# Fitting a nanobody to the loops and helices of BMI-1-A

An exposed protein surface asks two things of a binder: nonpolar groups must be covered closely enough to displace water, and nearby charges must either find partners or stay solvated. The site on Polycomb complex protein BMI-1-A posed both problems for a 122-residue nanobody.

Target sequence: MSLLKMPLQQLNPHIMCVLCAGYLVDATTIIECLHSFCRSCIVKYLQSSHHCPVCDAEVHKTKPLLHIRPDRPLQDIVNKLVPGLVYDETQSPPGIRRKDRKRRHCSHR

Starting nanobody: QVQLQESGGGLVQAGGSLRLSCAASGNIDGIIVYGWYRQAPGKEREFVASILNLGVTKYADSVKGRFTISRDNAKNTVYLQMNSLKPEDTAVYYCAVAREYTGRKPSDYDYWGQGTQVTVSS

This is the structural model for those sequences.
């Protein structure tokens, strides 16, 4: 019996970044609403918007970068889940191929 | 280059329903967001709904509860189900896509369709 046959597709919404459609790299969470993103993605995004990309809640009126925090426990979960499922193509969502955005990197660091 | 083809517009009585489709083709890898916008004569193009690549959906307040955006990844097609239509929903509806999600403004989107007319009679 293989526990790795559980579909990663059911977990993906919780371990992926909406801004790059890749798995979280340096997972970073907005304090006010608890939505999470790659650090480089959310830092770049907050240069032009002060609202959460998922729920549109205001992050902070003037200093949004002070209202995000690293989420090490979430990143640890992502790192453990993704390498064990890389070779099972049937469990990966279509359109999230990890083509030029490897699971360990977001290009915005 | 991305090509977007909208369809499903038309004339409908108030209270009726329409389903818009937006089929994407060309170099569609890397699209993060599909959006629907509408423009009535003499007005600016306004946000209606969007769906991000991970299924996160967003709606303008004026359409919440009445419109539903959905996506068929196998067909590279996004739908806008419009229920309980009102005369104020009359507009040309545009599909748009972007490779980065930076906001809800029309200037945040990279590629646009030609639009489909929706007319809601009273």

All structures and outcomes here were computed, and no affinity was measured. Residues are numbered sequentially along each chain, without an antibody numbering scheme.

The target presented a largely nonpolar loop from M16 to A21, helical K44 and Y45, and further loop residues including P53, V54 and D56. Of the binder's three recognition loops, CDR1 placed I32 against target C20. In CDR2, L52, L54 and V56 gathered around target V18, N53 lay against target A21, and K58 hydrogen-bonded to the backbone of target P53 and V54. In CDR3, Y101 rested on target L19, Y45 and P53. Salt bridges joined binder E100 to target K44, and binder K58 and R104 to target D56.

Each change was made in the binder, on the current lead, which was initially the starting nanobody.

## Design 1: position 52

Predicted affinity after changing L to W at position 52 was greatly reduced. The leucine had packed against target V18, whereas the tryptophan variant could not be placed on the target with confidence. The two fused rings may have needed more room than the site offered. The lead was unchanged.

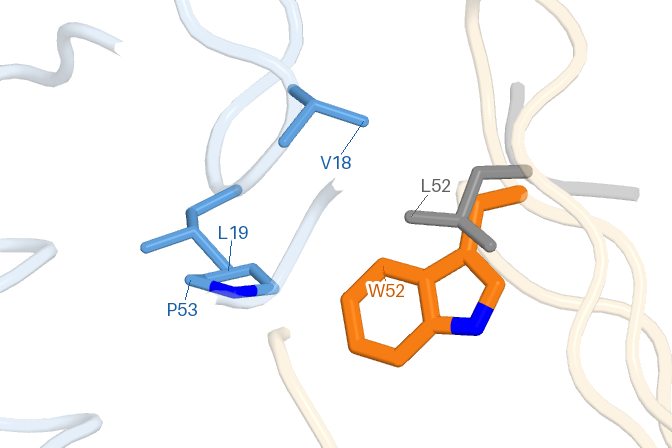
L to W at position 52 near target V18, L19 and P53, with the old side chain in gray, the new in orange and target residues in blue. Dashes in these pictures mark polar contacts in a single prediction; a bond that most other predictions lack is treated as absent in the text.

## Design 2: positions 29 and 100

Against the current lead, the variant with D to F at position 29 and E to L at position 100 lost on predicted affinity. Neither residue at 29 touched the target steadily. Leucine at 100 gave up the salt bridge to target K44 and lay against target H108, while binder I32 gained contact with target L19. Losing the charge pair was a plausible cost, though the changes were not separated here. Neither was kept.

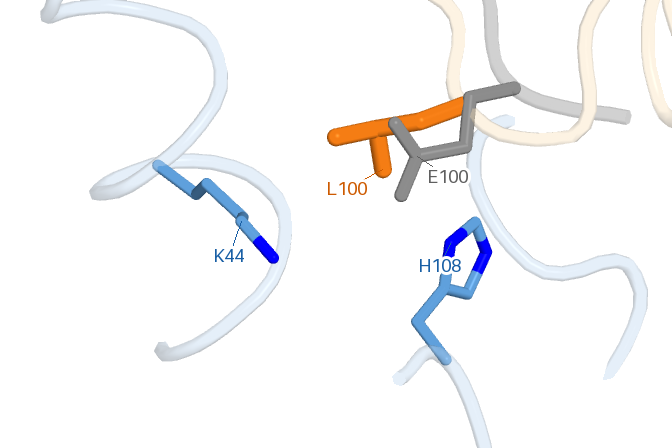
E to L at position 100, with target K44 and H108.

## Design 3: positions 29 and 53

Changing D to E at position 29 and N to D at position 53 kept predicted affinity near baseline. Position 29 still had no lasting contact, and aspartate, similar in shape to asparagine, stayed against target A21. Binder T102 gained a backbone hydrogen bond to target S48, while binder V56 lost contact with target V18. These shifts may have offset each other, and the lead stood.

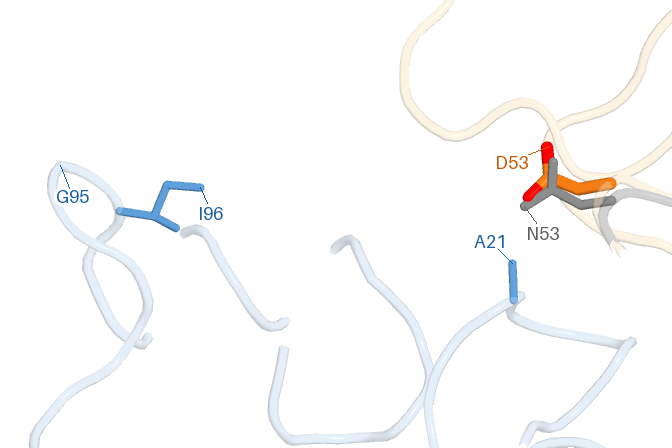
N to D at position 53, with target A21, G95 and I96.

## Design 4: positions 52 and 102

The variant with L to G at position 52 and T to S at position 102 was predicted to be much the weaker binder. It had no reliable bound arrangement. Glycine removed the side chain that had covered target V18, whereas the threonine had only grazed target Y45, S48 and S49. That made glycine the likelier cause, without proving it. Both changes were dropped.

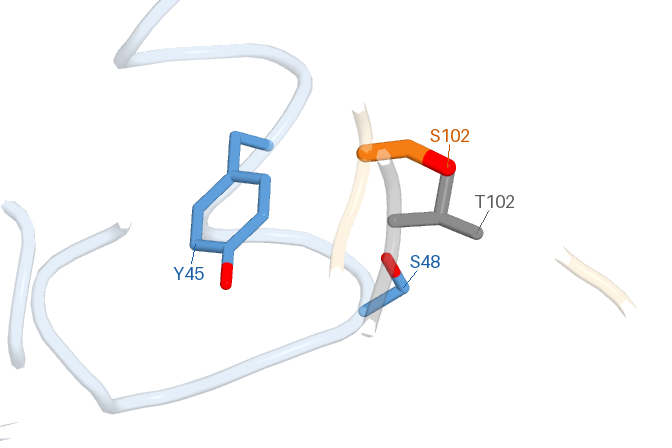
T to S at position 102, with target Y45 and S48.

## Design 5: position 52

Modelled binding after L to I at position 52 was worse than that of the current lead. Isoleucine only brushed target V18 and P53, although binder N53 now packed against V18 and hydrogen-bonded to its backbone. Isoleucine has the same atoms as leucine but branches nearer the main chain, which apparently suited this spot less well. Leucine stayed.

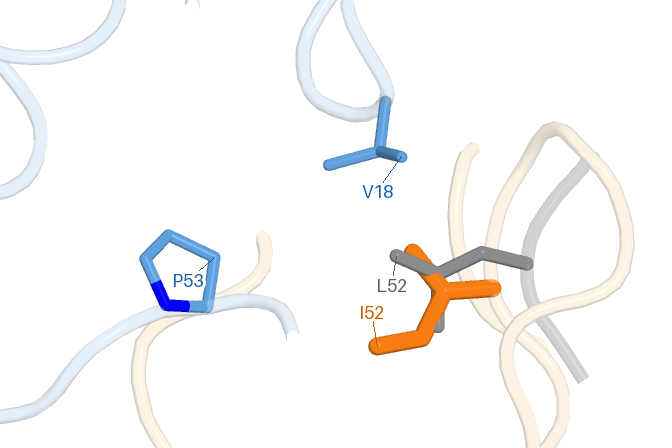
L to I at position 52, with target V18 and P53.

## Design 6: position 54

Predicted affinity after L to M at position 54 was reduced. Both side chains packed against target M16 and V18, so the contacts alone did not explain the loss. Unbranched, flexible methionine may have paid more to settle into one conformation. It was not adopted.

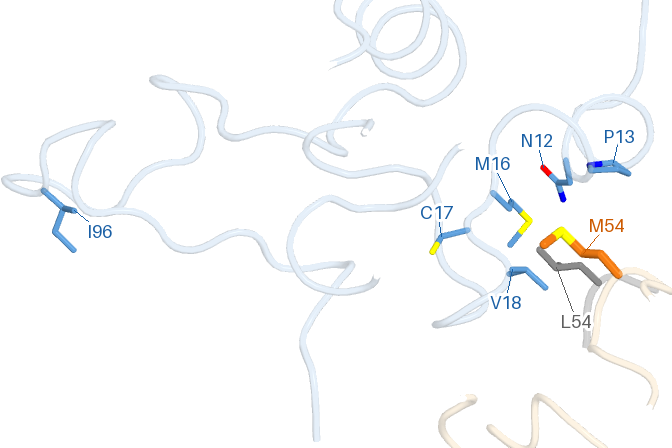
L to M at position 54, with target N12, P13, M16, C17, V18 and I96.

## Design 7: position 54

Against the current lead, the variant with L to R at position 54 lost heavily on predicted affinity. No dependable complex emerged. Target M16 and V18, which the leucine had covered, offered nothing to balance a positive charge, so taking arginine out of water there was probably costly. Leucine was retained.

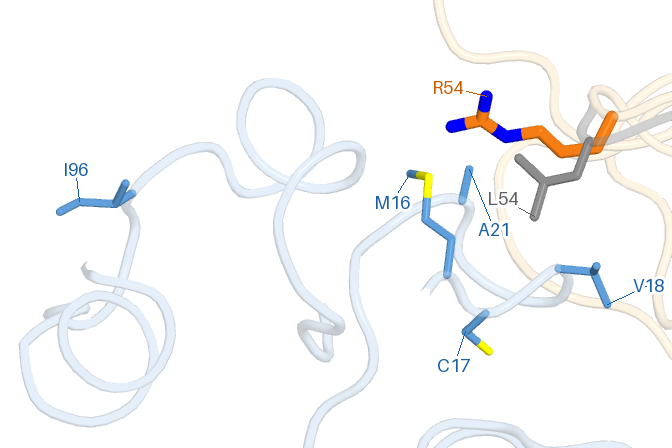
L to R at position 54, with target M16, C17, V18, A21 and I96.

## Design 8: position 102

Changing T to R at position 102 raised predicted affinity. Like threonine, arginine made only glancing contact with target Y45, S48 and S49, and no new bond accounted for the gain. A long side chain with a charged tip may have suited this partly solvated edge. This design became the current lead.

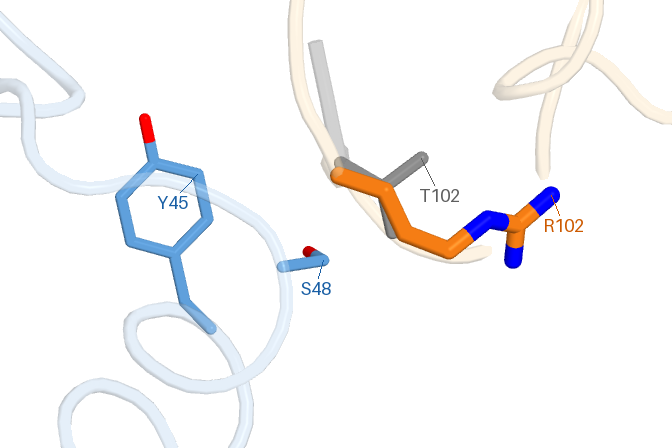
T to R at position 102, with target Y45 and S48.

## Design 9: position 52

Built on the R102 lead, the variant with L to F at position 52 was predicted to be the stronger binder. Phenylalanine kept the contact with target V18, while binder L54 gained packing against target A21 and binder K58 against target V54. The flat ring seemed to fill the space in a way that seated its CDR2 neighbors more closely. F52 was carried forward.

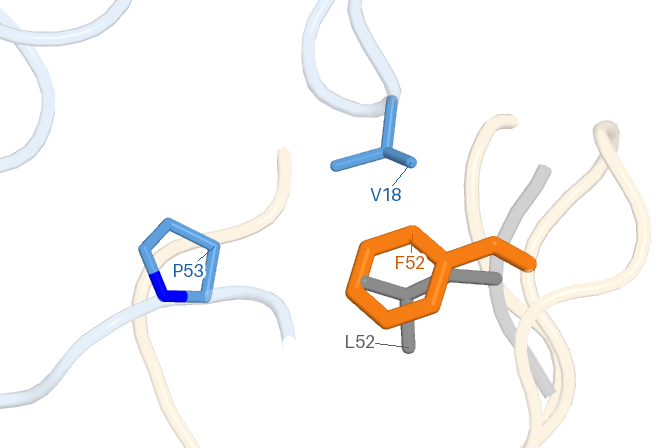
L to F at position 52, with target V18 and P53.

## Design 10: positions 54 and 99

Modelled binding after L to I at position 54 and R to Y at position 99 was better than that of the current lead. Isoleucine covered the same target residues as leucine, M16, V18 and A21, and neither residue at 99 made steady contact. Binder K58 lost its packing against target D56 but kept the salt bridge. A better fit at 54 or an indirect effect on CDR3 could have helped, but neither change could be credited alone. Both joined the lead.

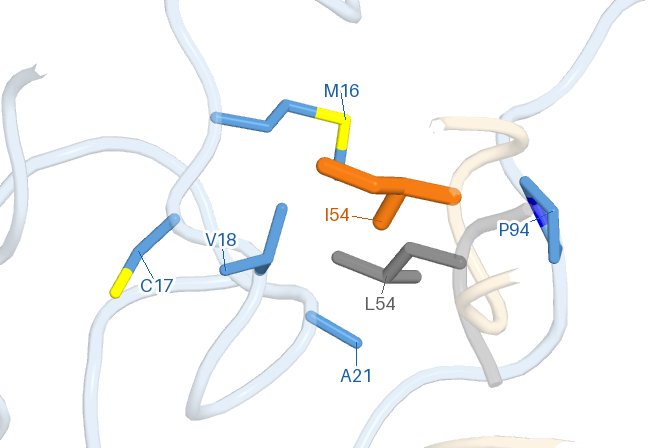
L to I at position 54, with target M16, C17, V18, A21 and P94.

## Design 11: positions 29 and 101

Predicted affinity after D to E at position 29 and Y to D at position 101 fell sharply. The variant's position on the target was uncertain. Tyrosine had spanned target L19, Y45 and P53, a largely nonpolar surface that a short carboxylate could hardly cover. Since E29 had been tolerated in design 3, suspicion fell on D101, though it was not tested alone. Both changes were discarded.

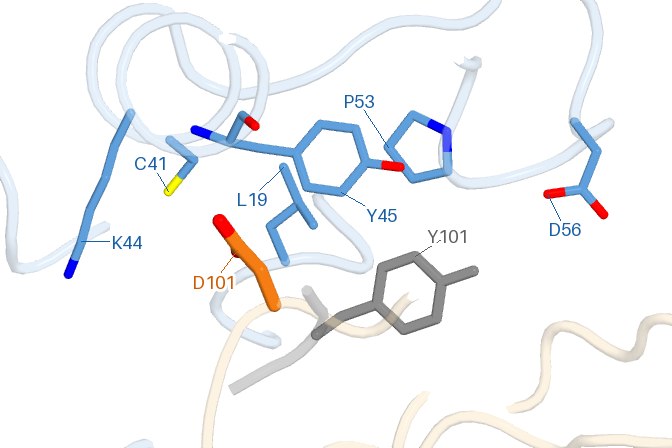
Y to D at position 101, with the variant laid onto the earlier design's pose beside target L19, C41, K44, Y45, P53 and D56.

## Design 12: position 52

Against the current lead, the variant with F to I at position 52 lost by a wide margin on predicted affinity. Isoleucine still packed against target V18, but contact with target A21 was lost by binder N53 and gained by binder I32. The smaller, branched side chain may have let the loops settle less favorably. Phenylalanine stayed.

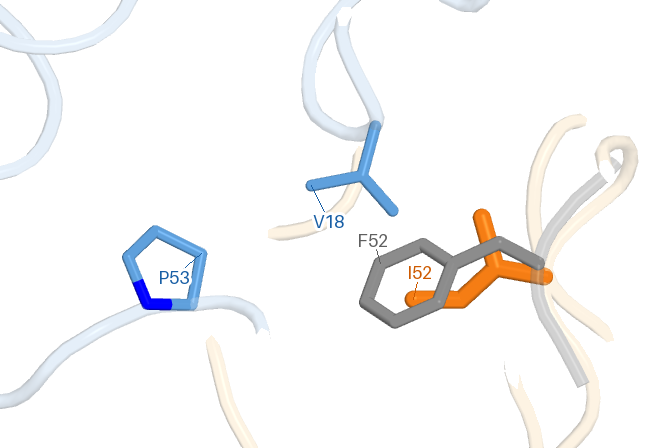
F to I at position 52, with target V18 and P53.

## Design 13: position 52

Changing F to W at position 52 greatly lowered predicted affinity. As in design 1, tryptophan yielded no credible docked structure. Aromatic character was evidently not enough, and the space beside target V18 seemed to admit one ring but not two. The lead held.

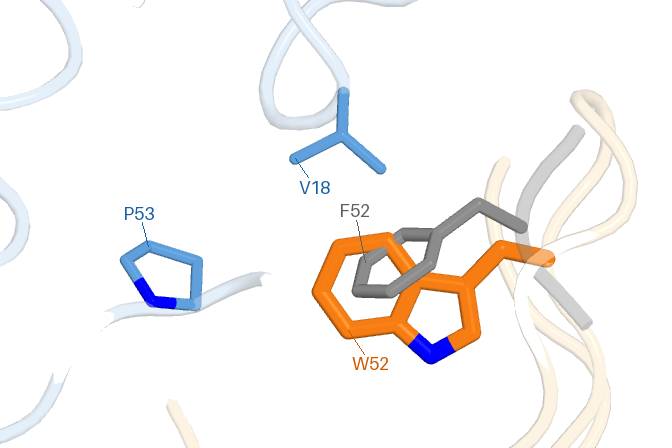
F to W at position 52, with target V18 and P53.

## Design 14: position 52

The variant with F to M at position 52 was predicted to be a far weaker binder than the current lead. Methionine still reached target V18, and binder K58 regained packing against target D56, so the contacts gave no clear reason. A flexible chain may have been a poor substitute for the ring's broad, rigid face. The change was not kept.

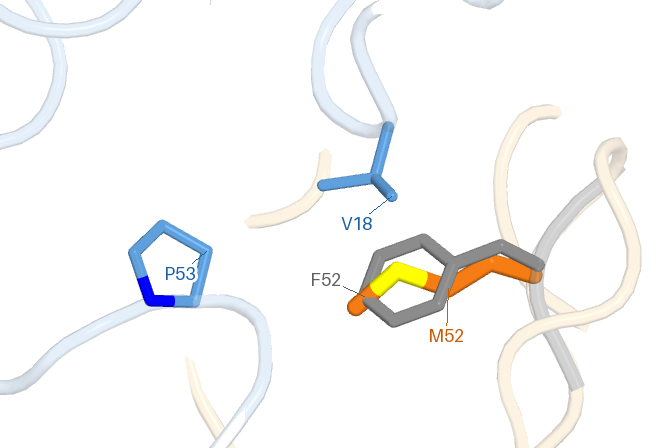
F to M at position 52, with target V18 and P53.

## Design 15: position 29

Modelled binding after D to F at position 29 was on par with that of the current lead. Neither side chain engaged the target steadily, which probably explained the indifference. Although obtained on a different lead, this result pointed to L100 as the liability in design 2. Aspartate was retained.

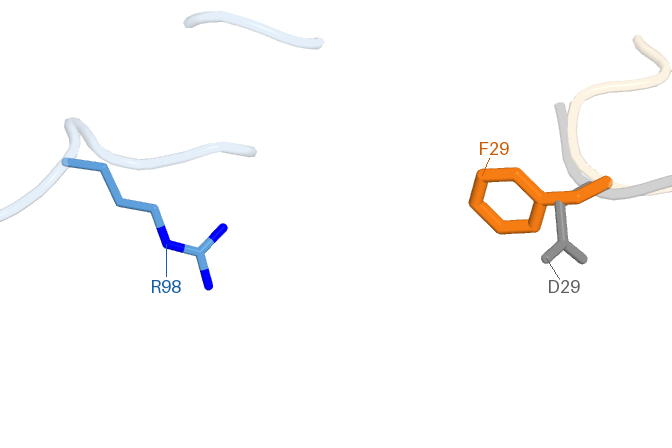
D to F at position 29, with target R98.

## Design 16: position 102

Predicted affinity after R to F at position 102 was greatly reduced. Arginine had lightly touched target Y45 and S49, and phenylalanine just grazed target K44 and Y45. Such faint contacts did not explain so large a loss, though the ring may have been left exposed where a polar group could stay hydrated. Arginine stayed.

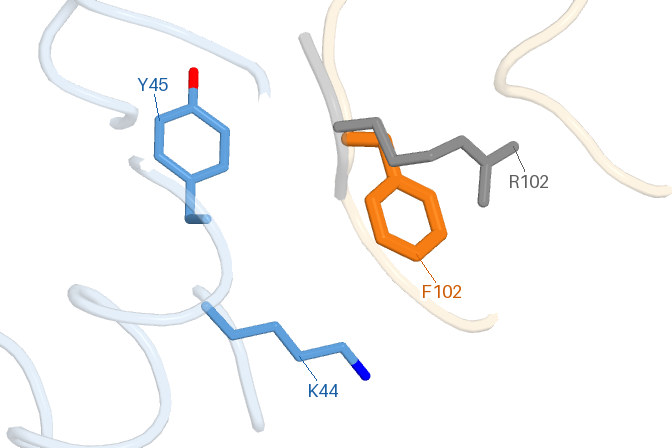
R to F at position 102, with target K44 and Y45.

## What the target favored

The best design overall was design 10, carrying F52, I54, Y99 and R102. Its interface was modelled with confidence, and its predicted binding was far better than that of the starting nanobody.

Final nanobody: QVQLQESGGGLVQAGGSLRLSCAASGNIDGIIVYGWYRQAPGKEREFVASIFNIGVTKYADSVKGRFTISRDNAKNTVYLQMNSLKPEDTAVYYCAVAYEYRGRKPSDYDYWGQGTQVTVSS

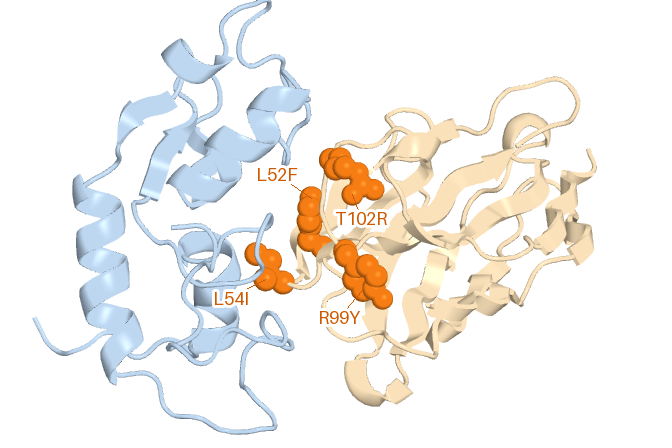
The final complex, with the target in pale blue, the binder in pale orange and side chains that differ from the start as orange spheres.

The predictions favored a closely fitted nonpolar cluster in CDR2 around target V18. At binder position 52, phenylalanine did best and leucine was workable. At 54, a branched aliphatic residue suited target M16, V18 and A21, although isoleucine's gain was inseparable from Y99.

In CDR3, the predictions supported keeping Y101 over target L19, Y45 and P53, and E100 opposite target K44, with both inferences resting on paired changes. Arginine was preferred at the edge position 102, while position 29 appeared permissive. Binder K58 and R104 maintained salt bridges to target D56, but were never varied.

The choices that the predictions disfavored were tryptophan, isoleucine, methionine and probably glycine at 52, methionine or arginine at 54, probably aspartate at 101 and leucine at 100, and phenylalanine at 102.